The target is a BolA family transcriptional regulator from Alphaproteobacteria.

Target sequence: MCDGADIMVSIIKIDNKLRSAFHPDYLEVSDDSLAHKGHLNYKQGTVTHIKIKIKSSSFKDKTKISMHQLIYKTLAEEIKMGLHAISIEADE

Starting design, an 85-residue minibinder: GNPVTLKEVIDFIKEIPEMYIEFIKEAKSKKEKREYLRRAKDAVENNVEQFMSEYLKEEDREELKEWLKSDDFKRLMRILEELAQ

Predicted complex (target, then binder):
Amino acid sequence: MCDGADIMVSIIKIDNKLRSAFHPDYLEVSDDSLAHKGHLNYKQGTVTHIKIKIKSSSFKDKTKISMHQLIYKTLAEEIKMGLHAISIEADE
Amino acid sequence: GNPVTLKEVIDFIKEIPEMYIEFIKEAKSKKEKREYLRRAKDAVENNVEQFMSEYLKEEDREELKEWLKSDDFKRLMRILEELAQ
Repeated sequence: MCDGADIMVSIIKIDNKLRSAFHPDYLEVSDDSLAHKGHLNYKQGTVTHIKIKIKSSSFKDKTKISMHQLIYKTLAEEIKMGLHAISIEADE
Repeated sequence: GNPVTLKEVIDFIKEIPEMYIEFIKEAKSKKEKREYLRRAKDAVENNVEQFMSEYLKEEDREELKEWLKSDDFKRLMRILEELAQ
């Protein structure tokens, strides 16, 4: 018996991790892997490209780069598993 | 808001391949190491594109392009390439 959902990058897991880490007032996580789907052999499976729109008071007094650094750190496991293109719009 | 500084952008771009050093070291096969190297290059490229288009002013964009050709950046990427051999 194998729980495949725990070994794949998923939008729901990313959303949950960001909410737990930053307690945002606004969070939208989009799977942009389909924007690269112009190739006939694109396989559905794991998420590789995402867009994050996040607004959180935890970002108060942080630079835009510091916000990017915090998000990358939060998603390090997902990055190890295949996530590698993260487009970020972050504000306090 | 204020645009980010070139120094901040360069410092963050350096952190991306540095993160992949650990992934490559832990990988069990040459194929996995090469895949991490490819992802590191893609991650750098995607971040450069975002910062060029959304955050950096014109003169800083040109300076970032020159830094990406510099020995400092090339040396960092060579470390990843050697680890992925």

Every structure and binding outcome here is a computed prediction, with no experimental measurement behind it.

## Candidate 1: V4A/E15L/R39M

The binder's V4, in the opening loop, rests against target K64 and I65. E15 in helix 1 hydrogen-bonds to target Q69, and R39 in helix 2 lies against target G82 and H84. V4A/E15L/R39M is predicted to be binding-neutral, so the starting design remains the incumbent, the best design so far.

A4 keeps only I65, L15 just grazes Q69, and M39 covers the same spot as the arginine. Neither the hydrogen bond at 15 nor the charge at 39 appears essential, though gains and losses could be cancelling.

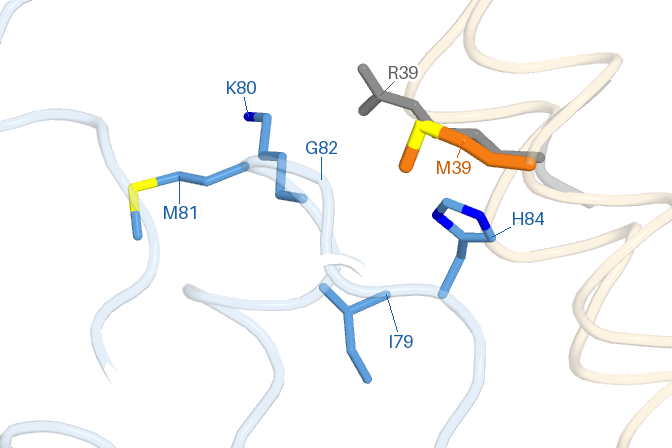
R39M beside target I79, K80, M81, G82 and H84, with the old side chain in gray, the new one in orange and target residues in blue. These views use one predicted model apiece and draw its polar contacts as dashes; the text counts only contacts that most of the models share.

## Candidate 2: F23K

F23, in the binder's helix 1, sits against target I79 and K80. The F23K form is predicted to perform far worse than the incumbent and is dropped.

No reliable bound arrangement emerges, so there are no new contacts to read. A plausible explanation is that phenylalanine covers I79 and the hydrocarbon stem of K80, while lysine brings a positive charge to a greasy patch beside another positive charge.

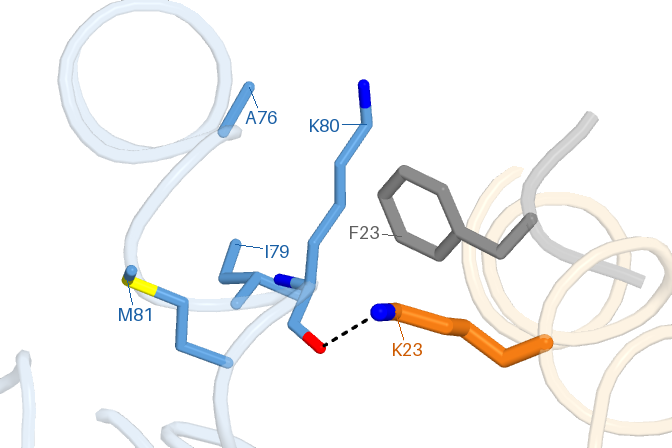
F23K with target A76, I79, K80 and M81.

## Candidate 3: I13L

The next change is I13L, at a helix 1 position with no consistent target contact. The computed outcome for binding is an improvement, and this candidate becomes the incumbent.

L13 also stays clear of the target, but binder E8 gains a hydrogen bond to target T63. Leucine generally suits helices better than isoleucine and may help this one settle into place. The contacts alone do not establish the cause.

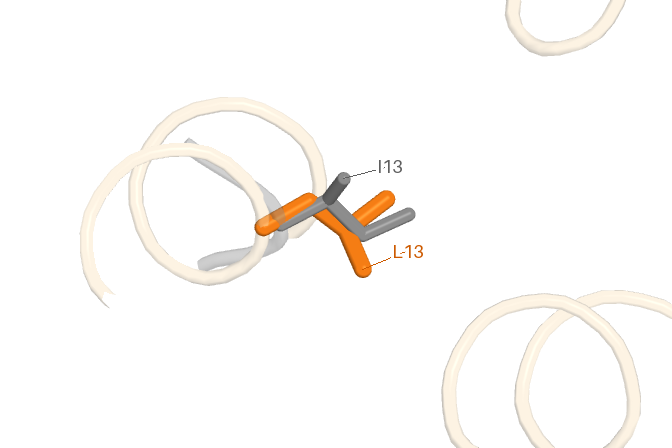
I13L, with no target residue close enough to be drawn.

## Candidate 4: N2S/F51L/Y55N

The binder's N2 hydrogen-bonds to the backbone of target D61 and touches T63. In helix 2, F51 meets target I65 and H68, while Y55 lies across K64, I65 and H68 and hydrogen-bonds to the histidine. Swap in N2S/F51L/Y55N and the binder ends up weaker in the prediction, so the incumbent stays.

S2 makes only glancing contact, L51 keeps just I65, and N55 keeps just K64. Shrinking both aromatics takes away their cover over H68, a likely cost, although the three mutations cannot be separated here.

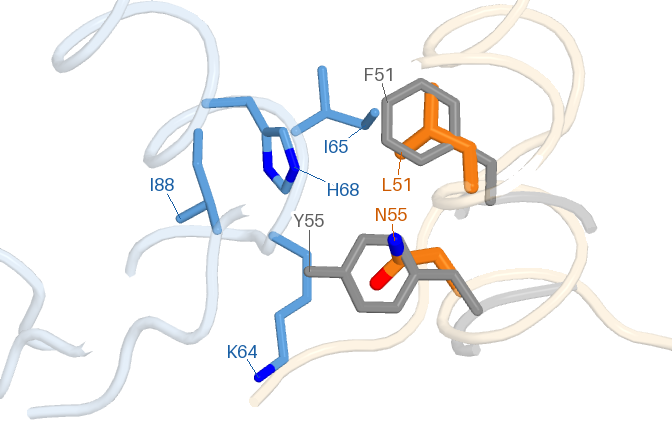
Y55N and F51L with target K64, I65, H68 and I88.

## Candidate 5: R39W

R39W returns to the binder arginine that lies against G82 and H84 in a target loop. Binding is predicted to improve, and the mutation joins I13L in the incumbent.

W39 keeps those contacts and extends to target M81. Glycine has no side chain, so a broad, flat ring can lie close to the backbone there. Methionine at 39 did not reach M81 in candidate 1, which suggests that the extra coverage matters more than simply removing the charge.

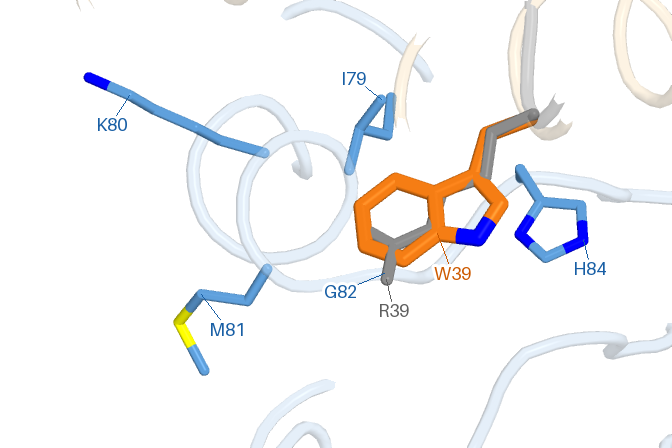
R39W with target I79, K80, M81, G82 and H84.

## Candidate 6: F12S/A43L/N47F

The binder's F12 nestles among I65, H68, Q69 and Y72 on a target helix. In binder helix 2, A43 brushes target H84 and N47 hydrogen-bonds to Y72. After F12S/A43L/N47F, the binder is expected to show about the same affinity as the incumbent, which stays.

S12 gives up H68 and Y72, and binder E8 loses its bond to T63. However, L43 now meets Y72 and H84 and makes a backbone hydrogen bond with the latter, F47 reaches I65, and binder I16 picks up Y72. These hydrophobic contacts may replace what the ring at 12 supplied, so the result does not show that F12S is harmless alone.

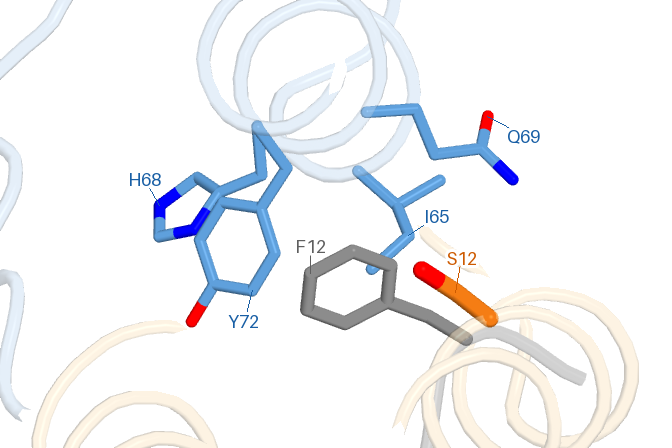
F12S with target I65, H68, Q69 and Y72.

## Candidate 7: N2D/Y20H/F23L

In the current incumbent's model, N2 has no lasting target contact. Binder Y20 leans on target I79, and F23 covers I79 and K80. N2D/Y20H/F23L is a large predicted loss for binding and is discarded.

D2 only skims target K62 and K64, H20 hardly reaches I79, and L23 retains K80 alone. Binder E26 and Y36 both lose their hold on K80 as well. As with F23K, the likely trouble is a disrupted grip around I79 and K80, though no one mutation can take the blame.

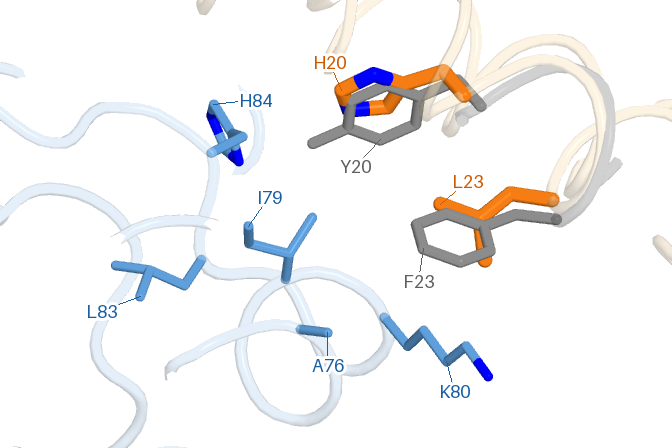
F23L and Y20H with target A76, I79, K80, L83 and H84.

## Candidate 8: E8R/F12Y/E26I

All three positions lie in binder helix 1. E8 hydrogen-bonds to target T63 and touches I65, F12 spans I65, H68, Q69 and Y72, and E26 forms a salt bridge with K80. The E8R/F12Y/E26I form is modelled to perform far worse than the incumbent and is set aside.

R8 still bonds to T63 but leaves I65, as does binder V9. Y12 loses Y72, and I26 cannot make the salt bridge. Thinner cover over I65 or an awkwardly placed hydroxyl at 12 could each contribute.

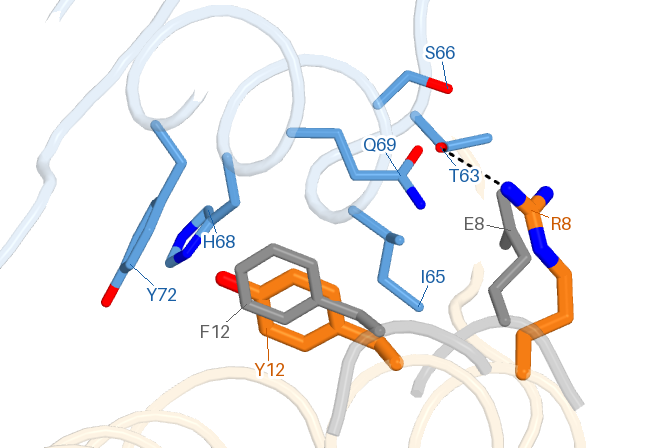
F12Y and E8R with target T63, I65, S66, H68, Q69 and Y72.

## Candidate 9: A43S

A43S adds a hydroxyl to the binder alanine that brushes target H84. The predicted outcome is essentially no change in binding, and alanine stays.

S43 lightly touches Y72 and H84 without forming a hydrogen bond to either. It is probably too small a change to engage them.

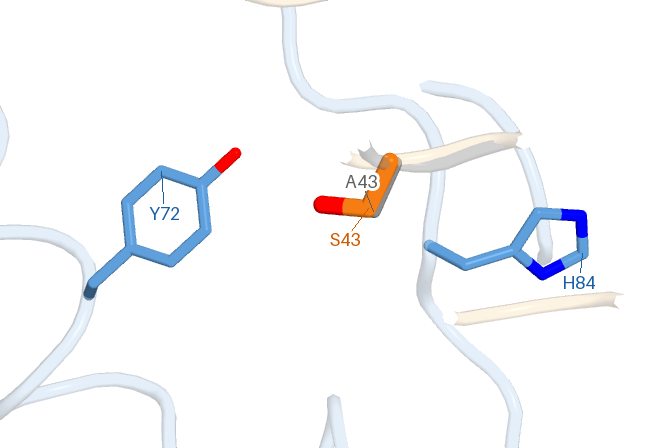
A43S with target Y72 and H84.

## Candidate 10: N46S

N46, in binder helix 2, meets a target strand, touching A85 and hydrogen-bonding to the backbone of I86. Swap in N46S and the binder is predicted to bind much like the incumbent, so the mutation is not kept.

The shorter serine loses the bond and only grazes H84 and A85. The asparagine's bond may be worth little overall, since polar groups give up bonds to water in order to pair.

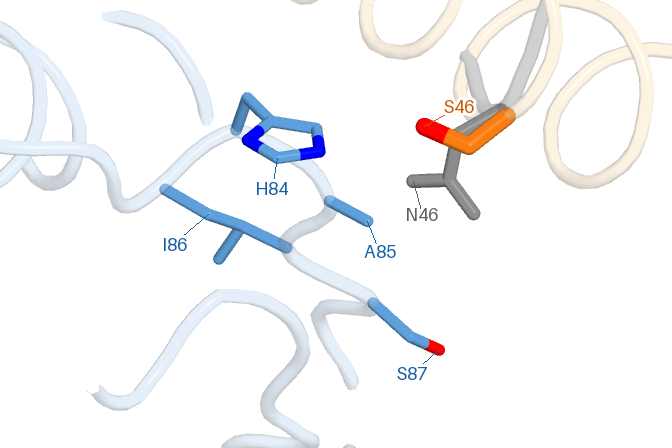
N46S with target H84, A85, I86 and S87.

## Candidate 11: V9E/F51M/Y55G

Binder V9, F51 and Y55 all converge on target I65. Both aromatics also touch H68, and Y55 reaches K64. With V9E/F51M/Y55G, predicted binding worsens sharply, and the incumbent stands.

E9 scarcely touches I65, M51 and G55 have no consistent target contact, and binder E8 lets go of T63 and I65. This end of the interface seems to come apart as its hydrophobic cover is removed. Glycine may also loosen helix 2.

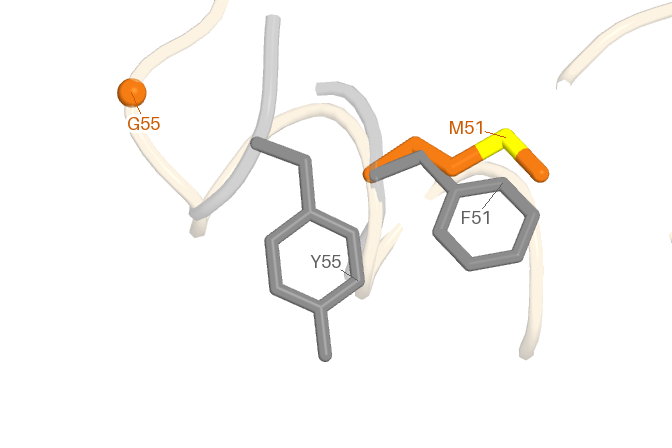
Y55G and F51M, with the old binder laid onto the new pose and no target residue close enough to be drawn.

## Candidate 12: E26R

E26R reverses the charge of the binder residue that forms a salt bridge with target K80. The binder is expected to stay roughly level with the incumbent in affinity, and E26 is retained.

R26 makes no sustained contact with the target. The salt bridge therefore looks dispensable, perhaps because the long arginine can turn toward water. This also makes its loss an unlikely sole explanation for candidate 8.

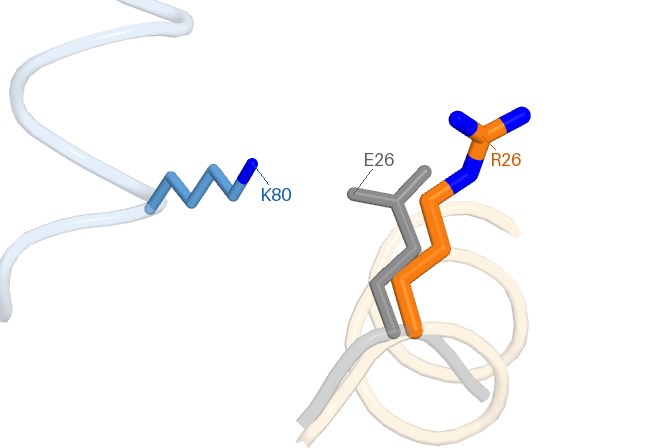
E26R with target K80.

## Candidate 13: D42S

D42, in binder helix 2, touches target H84 and hydrogen-bonds to it. D42S is computed to be binding-neutral and is not carried forward.

S42 loses the bond and keeps only faint contact with H84. As at positions 26 and 46, a single polar link seems to contribute little.

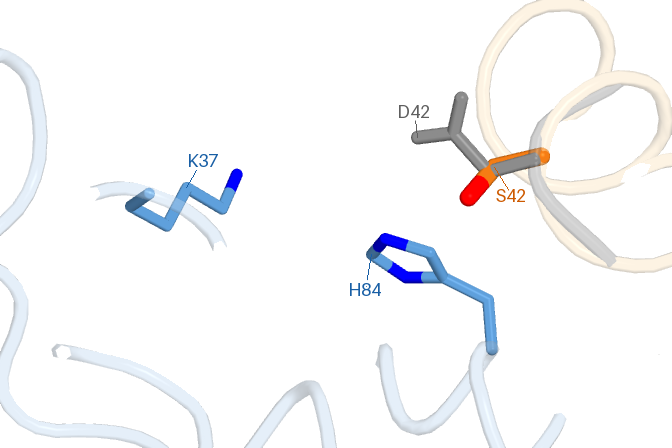
D42S with target K37 and H84.

## Candidate 14: N47Y

The binder's N47 hydrogen-bonds to target Y72. The N47Y form is predicted to perform worse than the incumbent and is rejected.

Y47 makes only marginal contact with I65, H68 and Y72. The bond to Y72 goes, along with the one from binder Y55 to H68. Phenylalanine was tolerated here in candidate 6, but alongside F12S and A43L. One reading is that a ring at 47 fits poorly while F12 occupies the same stretch of target.

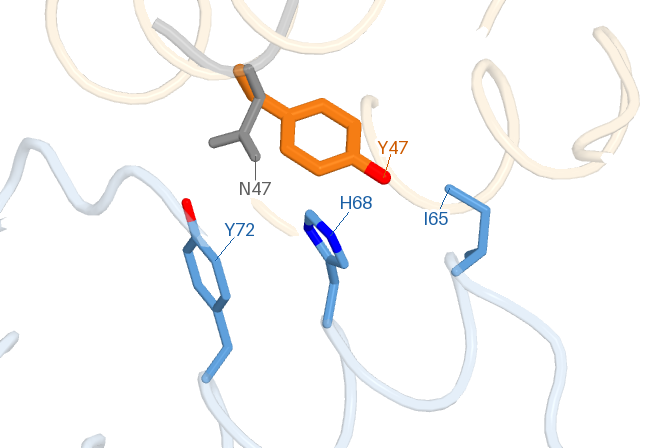
N47Y with target I65, H68 and Y72.

## Candidate 15: D42E/N46H/F51L

Three mutations are made along binder helix 2: D42E/N46H/F51L. D42 bonds to target H84, N46 touches A85 and bonds to the I86 backbone, and F51 meets I65 and H68. The predicted outcome is an improvement in binding, and all three enter the incumbent.

E42 keeps the bond to H84, and binder A43 now sits more firmly against that histidine. H46 lies along A85, I86 and S87, keeping the backbone bond and adding one to S87. L51 holds only I65.

The wider contact with the strand is an appealing explanation, but no candidate isolates N46H. F51L also appeared in candidate 4, so that decline more likely involved Y55N or N2S, or the loss of both aromatics together.

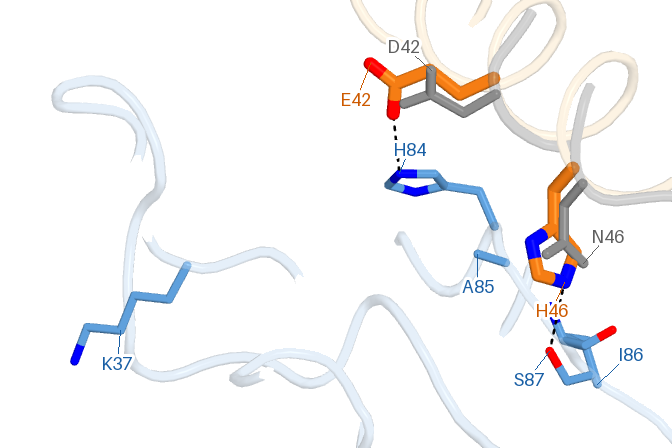
N46H and D42E with target K37, H84, A85, I86 and S87.

## Candidate 16: K7R/E35D/I79E

The binder's K7 in helix 1, E35 in helix 2 and I79 in helix 4 have no persistent contact with the target. Swap in K7R/E35D/I79E and predicted binding is about the same, leaving the incumbent in place.

The new side chains also stay off the interface, which probably explains the lack of effect.

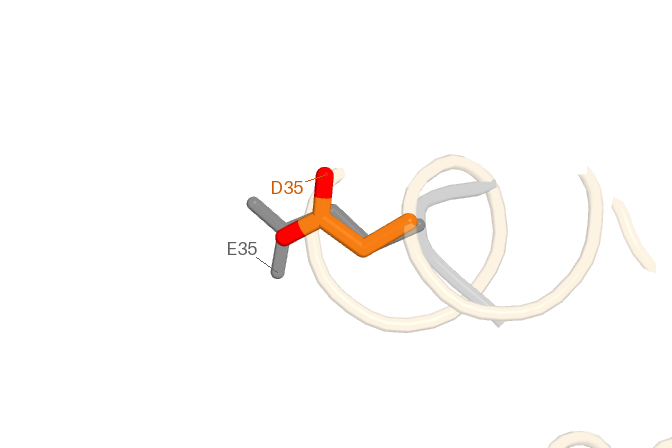
E35D, with no target residue close enough to be drawn.

## What this target wants

The best design is candidate 15, which carries I13L/R39W/D42E/N46H/F51L. It is predicted to bind far better than the starting design, with a confidently modelled interface.

Final sequence: GNPVTLKEVIDFLKEIPEMYIEFIKEAKSKKEKREYLRWAKEAVEHNVEQLMSEYLKEEDREELKEWLKSDDFKRLMRILEELAQ

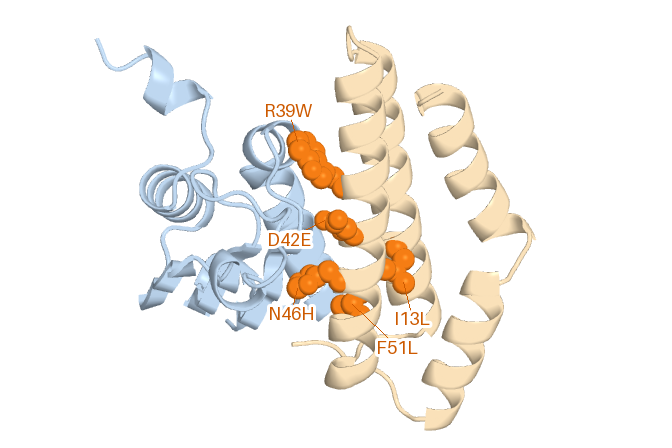
The whole final complex, with the target in pale blue, the binder in pale orange and side chains that differ from the start as orange spheres.

The predictions favor hydrophobic cover over two target patches. Around I65, H68 and Y72, the binder supplies V9, F12, L51 and Y55, with the compact, polar N47 bonding to Y72. Position 51 can be leucine when Y55 is present. Around target I79 and K80, the binder supplies M19, Y20, F23 and Y36, and keeping an aromatic at 23 has the clearest support.

Along the target's following loop and strand, the predictions favor broad side chains: tryptophan at binder position 39 over M81, G82 and H84, and histidine at 46 along A85 to S87, the latter tested only together with E42 and L51. Leucine at binder position 13 is favored without touching the target.

The polar links from binder positions 26, 42 and 46 can each be lost with little predicted cost. The changes to avoid are lysine at 23, tyrosine at 47 with F12 in place, and combinations that shrink Y55 or strip the cover from either hydrophobic patch without replacing it.